The target is the pentacotripeptide-repeat region of a PRORP domain-containing protein from Brassiceae: MINGFAIHGLASDAVDCFCRMREVGVKPSDVAYINLLTACSHVGMVEEGRKYFSQMVNVDGLKPRIEQYGCMVDLLGRSGLLEEAEQFIHNMHDARKRGDGETCG

The starting design is an 83-residue minibinder: MKKKKKKKKKKKKKKKKKKIAKRILKIYEIIFDEIIERIQKVIKNPPGYSSREKLKRLLSLLSMFKGQRNRLKRVLKKLLKQQ

Predicted complex (target, then binder):
Amino acid sequence: MINGFAIHGLASDAVDCFCRMREVGVKPSDVAYINLLTACSHVGMVEEGRKYFSQMVNVDGLKPRIEQYGCMVDLLGRSGLLEEAEQFIHNMHDARKRGDGETCG
Amino acid sequence: MKKKKKKKKKKKKKKKKKKIAKRILKIYEIIFDEIIERIQKVIKNPPGYSSREKLKRLLSLLSMFKGQRNRLKRVLKKLLKQQ
């Protein structure tokens, strides 16, 4: 009865839009994932956020940029999952040092 | 006494959480400040081929990162003040 997550509203709209994009065959961009992960952070959808981040890397083959790492750290940090948030911060720090995923040209 | 062992375990867990929070504040705040500063620099002096859509996206990202930094900083500082 009581689900601790506010699944309806903006997060549900973002998920529906994302699913529709995949159904039509449109490849999701890094911006699409930023929007999706931001929605997850808004409502505290930790498990969904983890799944979408993994999907971005493993299914769509996108290399995470500082923007997506920032969304995950915000989601996890606000949810009190500090050990996991720290892991994403280390990856964010490494990506920044290499210059990967920052602005192209 | 088993009461002592349980109290020690709880204190150890709280100490670990504070330790992680201190590390996060030290590194994460610096990274966010640098990201925000970089975005502001591009907005102030955009490349010659920058489009209106790219500038709108950068402004949105700036707002997002500022909000994330302020919220996380507040949460972590509150955690560190608690006993």

The site is mostly helical. Binder helix 1 lies along the target's hydrophobic Ile66, Val73, Leu82, Ile89 and Met92, with salt bridges to Glu86 and Arg96. Helix 2 runs past the target's Glu67, Cys71, Asp74 and Arg78. All structures and outcomes here are computed rather than measured, so real binding may differ. Each variant is compared with its parent, the best design so far.

## Position 47

What does P47G do in a binder loop?

Predicted affinity rises sharply, and the variant becomes the parent. Neither residue holds a steady target contact, but the binder shifts: its Ile24 gains target Ala85, while its Tyr28 loses target Val73, among other changes. A more flexible loop may let the helices settle differently.

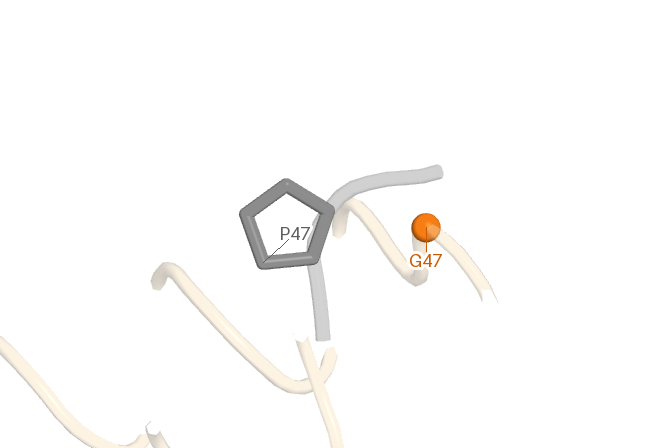
P47G, with the old binder laid onto the new pose, old side chains in gray and new in orange; target residues, blue in close-ups, are too distant to appear. These views use one predicted model apiece and draw its polar contacts as dashes; only those that persist from model to model count as bonds in the text.

## Position 71

How does R71Y fare in helix 2?

It is computed to be highly unfavorable. Arg71 rests against target Arg78 despite their like charges. Tyrosine removes that repulsion, yet the binder can no longer be placed reliably, perhaps because the ring fits poorly.

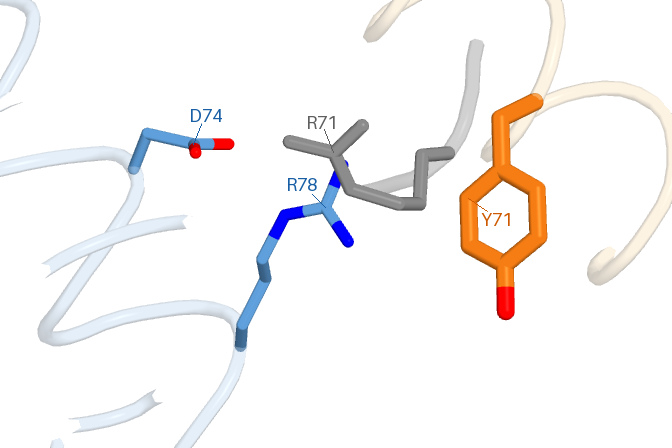
R71Y beside target Asp74 and Arg78.

## Position 34

What follows when E34Q turns a helix 1 acid into an amide?

Computed binding drops steeply. Glu34 touches target Ile66 and forms a salt bridge with Arg96, whereas the variant has no dependable pose. Glutamine is similar in size, which suggests that the charge matters.

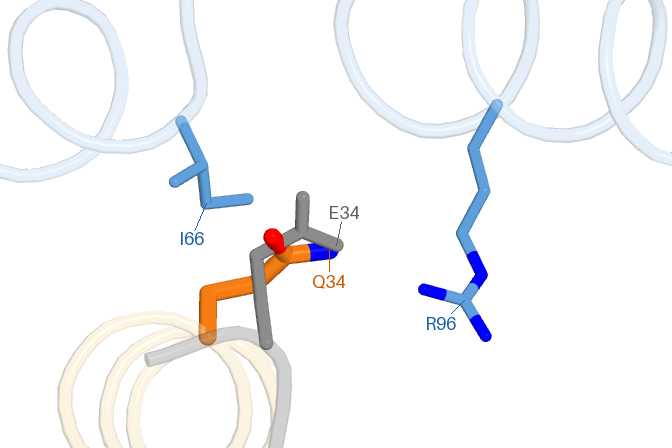
E34Q with target Ile66 and Arg96.

## Position 61

Does L61I, an exchange of isomers in helix 2, matter?

It is predicted to destabilize the complex greatly. Leu61 only grazes target Glu67, and the variant's placement is uncertain, so the contacts leave this result unexplained.

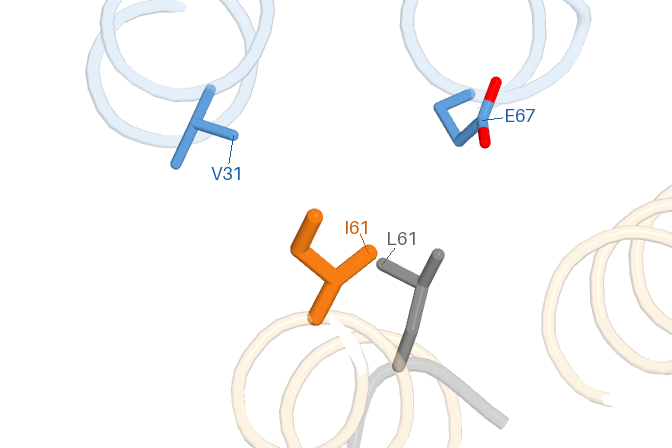
L61I near target Val31 and Glu67.

## Position 23

What comes of the charge reversal R23E in helix 1?

Predicted affinity falls. Arg23 pairs with target Glu86, while Glu23 lies against target Ile89 instead. Binder Lys16 picks up a salt bridge to Glu86, apparently without making up the loss.

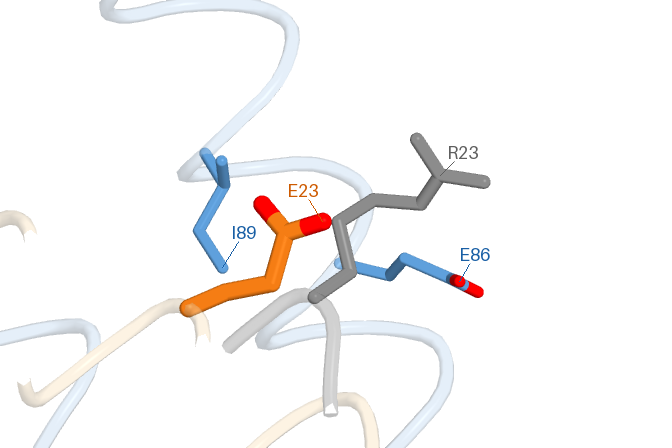
R23E with target Glu86 and Ile89.

## Position 65

How does helix 2 take the smaller side chain of F65A?

The variant is expected to be a much weaker binder. Phe65 sits against target Glu67 and Cys71. Alanine probably leaves that surface uncovered, and no reliable pose emerges.

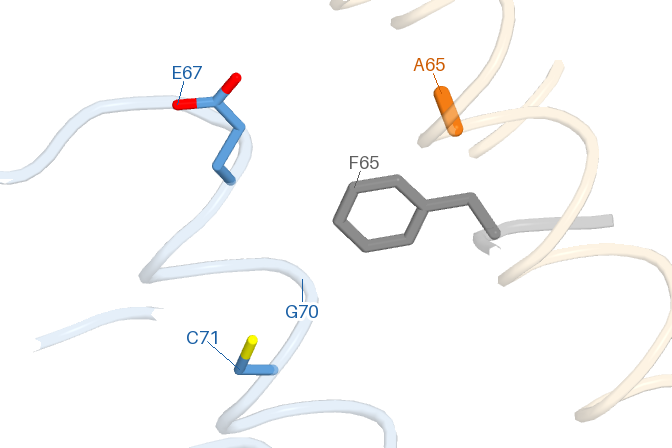
F65A facing target Glu67, Gly70 and Cys71.

## Position 34

What does E34W do by adding an aromatic ring?

Computed binding goes down. Trp34 keeps target Ile66 and reaches Glu67, but the salt bridge to target Arg96 disappears, as does the one from binder Arg38 to Glu67. The extra packing seems a poor exchange.

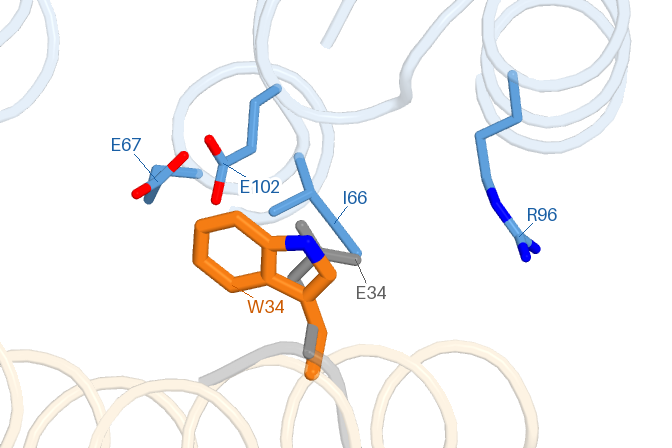
E34W among target Ile66, Glu67, Arg96 and Glu102.

## Position 38

One turn along helix 1, what is the effect of R38W?

Predicted affinity falls sharply. Arg38 forms a salt bridge with target Glu67, though it lies near the like-charged Arg65. Tryptophan leaves the pose in doubt, plausibly through both lost charge and added bulk.

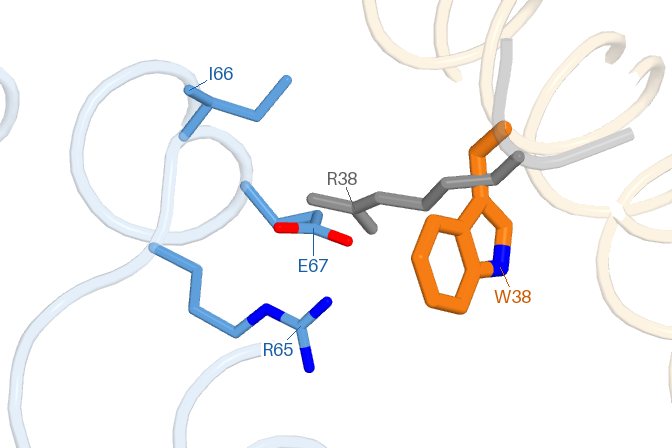
R38W laid onto the parent's pose, with target Arg65, Ile66 and Glu67.

## Position 34

How does the branched hydrophobic side chain of E34I compare?

It is computed to be unfavorable. Ile34 retains the contact with target Ile66 but cannot pair with Arg96. Like glutamine and tryptophan, it points to the value of a negative charge here.

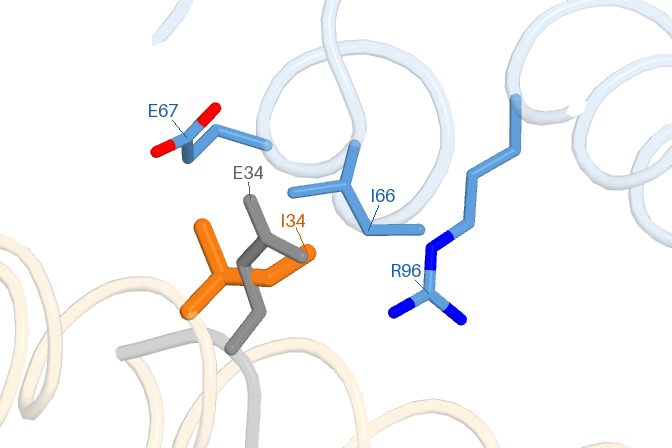
E34I with target Ile66, Glu67 and Arg96.

## Position 27

What happens when I27R adds a charge to helix 1?

A large destabilization of the complex is predicted. Ile27 leans on target Met92, while the arginine variant finds no convincing pose. Burying a charge in this hydrophobic patch is probably costly.

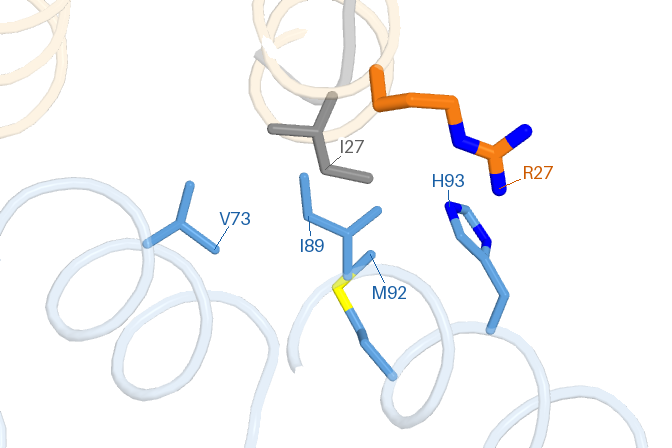
I27R facing target Val73, Ile89, Met92 and His93.

## Position 38

How does reversing a charge with R38D play out?

The variant is expected to be a weaker binder. Asp38 loses the bridge to target Glu67 and finds no lasting partner, even with Arg65 nearby. The binder also shifts, parting its Leu72 and Val75 from target Arg78, which may add to the cost.

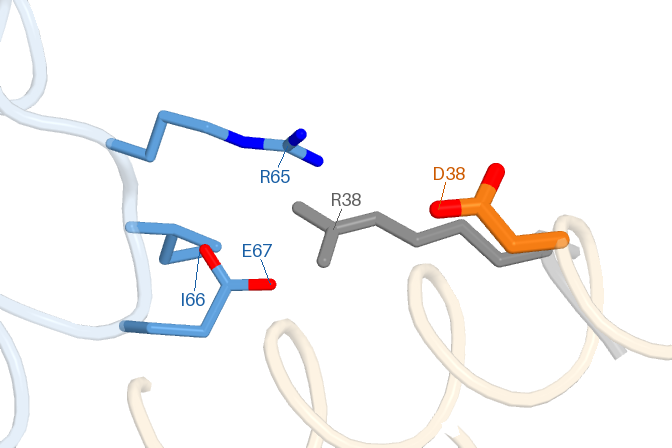
R38D near target Arg65, Ile66 and Glu67.

## Position 30

What results when I30E puts an acid in helix 1?

Computed binding goes up, and I30E joins P47G in the parent. Ile30 only brushes target Met92 and His93. Glu30 rests against His93 and hydrogen-bonds to it, a likely source of the gain.

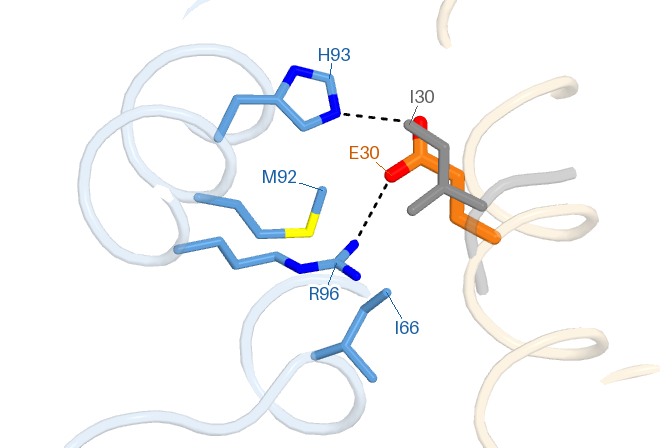
I30E with target Ile66, Met92, His93 and Arg96.

## Position 71

How does R71Y behave in this new parent?

Again, predicted affinity falls steeply. Arg71 here hydrogen-bonds to target His42, whereas Tyr71 lies against target Arg78. Elsewhere, binder Tyr28 gains a hydrogen bond to target Asp74, and binder Ile20 loses target Glu83. These mixed changes do not explain so large a drop.

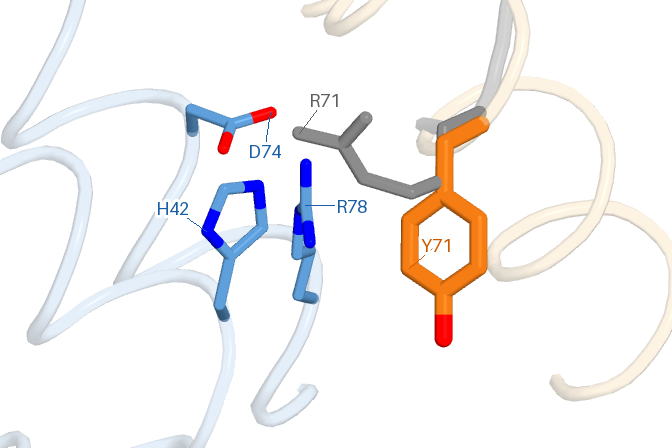
R71Y with target His42, Asp74 and Arg78.

## Position 65

What does F65M do by replacing a ring with a flexible chain?

It is predicted to destabilize the complex. Met65 meets target Ile66 instead of Glu67 and Cys71, and the pose shifts, drawing binder Ile27 off target Val73 and Met92. The ring may help seat both helices.

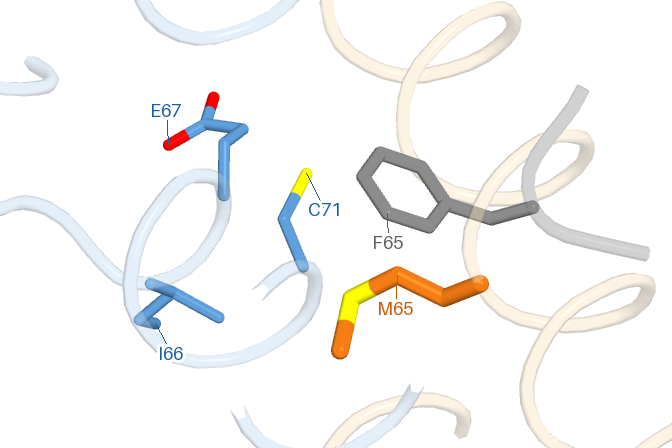
F65M beside target Ile66, Glu67 and Cys71.

## Position 28

What is the effect of Y28D in helix 1?

The substitution is computed to be strongly unfavorable. Tyr28 makes only light contact with target Gly70 and Asp74, yet aspartate leaves the pose unresolved. Lost bulk and repulsion from Asp74 are both plausible causes.

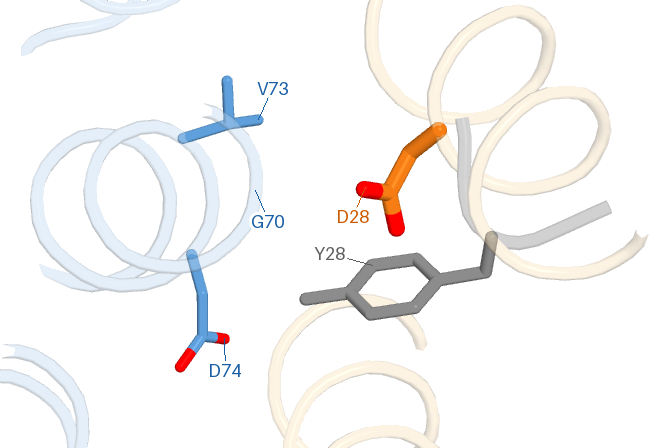
Y28D near target Gly70, Val73 and Asp74.

## Position 71

Does the charge reversal R71E make a difference?

Computed binding stays about level, and the parent is kept. Glu71 gives up the hydrogen bond to target His42 and scarcely reaches Arg78. Neither that bond nor the positive charge appears essential, so tyrosine's problem may be its shape.

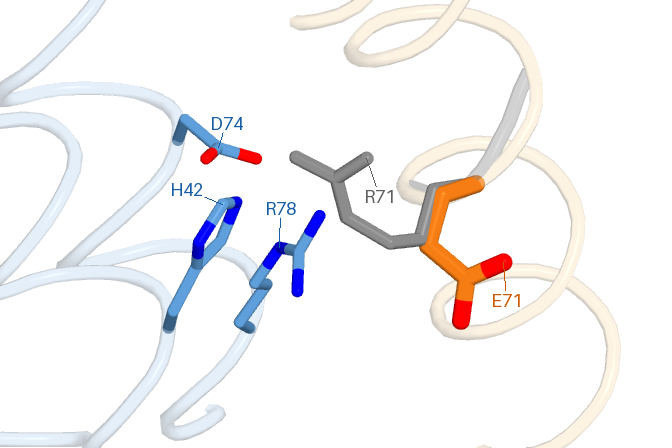
R71E with target His42, Asp74 and Arg78.

## Position 28

What happens when Y28F removes the hydroxyl?

Predicted affinity is essentially unchanged, so Tyr28 stays. Both rings skim target Gly70 and Asp74. Set beside Y28D, this suggests that the ring matters more than its hydroxyl.

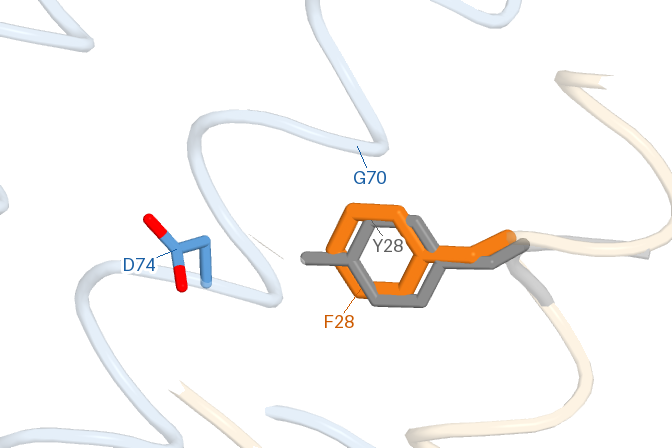
Y28F beside target Gly70 and Asp74.

## Position 27

How does the larger hydrophobic side chain of I27F fare?

The variant is expected to be a stronger binder and becomes the parent. Phe27 keeps isoleucine's contacts with target Val73, Ile89 and Met92 and adds Ile66 and Tyr69, apparently filling the patch more fully. Binder Leu76 also gains target Leu82.

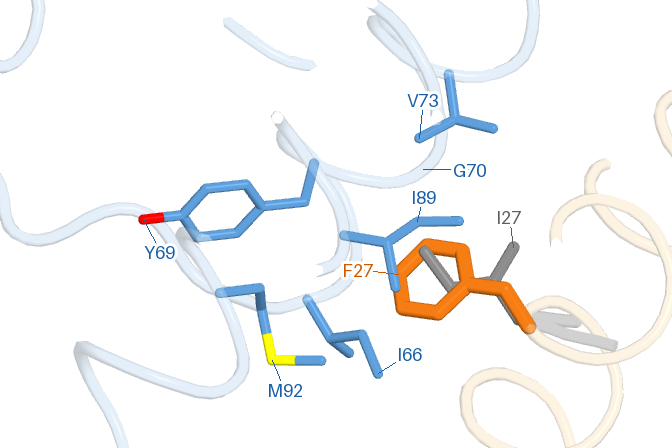
I27F among target Ile66, Tyr69, Gly70, Val73, Ile89 and Met92.

## Position 23

What comes of exchanging basic residues with R23K?

It is computed to be about neutral and is not carried forward. Lys23 preserves the salt bridge to target Glu86 and adds a hydrogen bond to His90. Either positive side chain seems to serve.

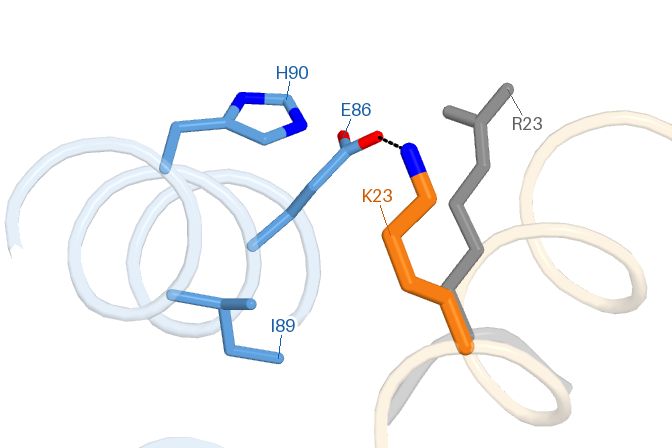
R23K with target Glu86, Ile89 and His90.

## The resulting design

The best design carries P47G, I30E and I27F and is predicted to bind far more strongly than the start: MKKKKKKKKKKKKKKKKKKIAKRILKFYEEIFDEIIERIQKVIKNPGGYSSREKLKRLLSLLSMFKGQRNRLKRVLKKLLKQQ

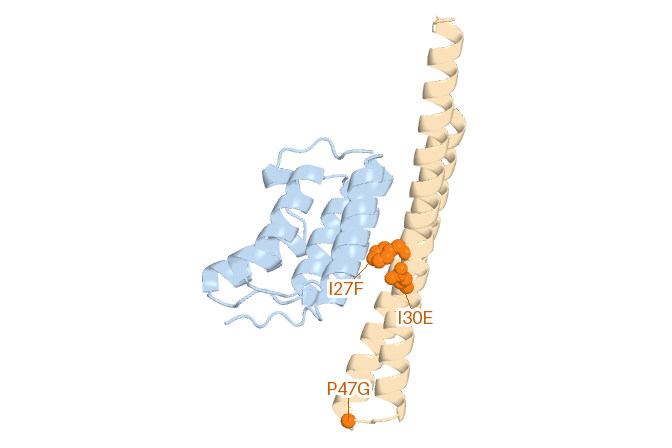
The final complex, with the target in pale blue, the binder in pale orange and the substituted side chains as orange spheres.

The predictions favor an aromatic core on the binder: Phe27 in the target's hydrophobic patch around Val73, Ile89 and Met92, Phe65 against target Glu67, Gly70 and Cys71, and tyrosine or phenylalanine at position 28. Around it they favor matched polar partners: binder Glu30 for target His93, Glu34 for Arg96, Arg38 for Glu67, and arginine or lysine at 23 for Glu86. They also prefer glycine to proline at loop position 47, and accept arginine or glutamate at 71.

They disfavor breaking those salt bridges, replacing the ring at binder position 65 with alanine or methionine, and placing arginine at 27 or aspartate at 28. Isoleucine at 61 and tyrosine at 71 are also predicted to be costly, for reasons the contacts leave open.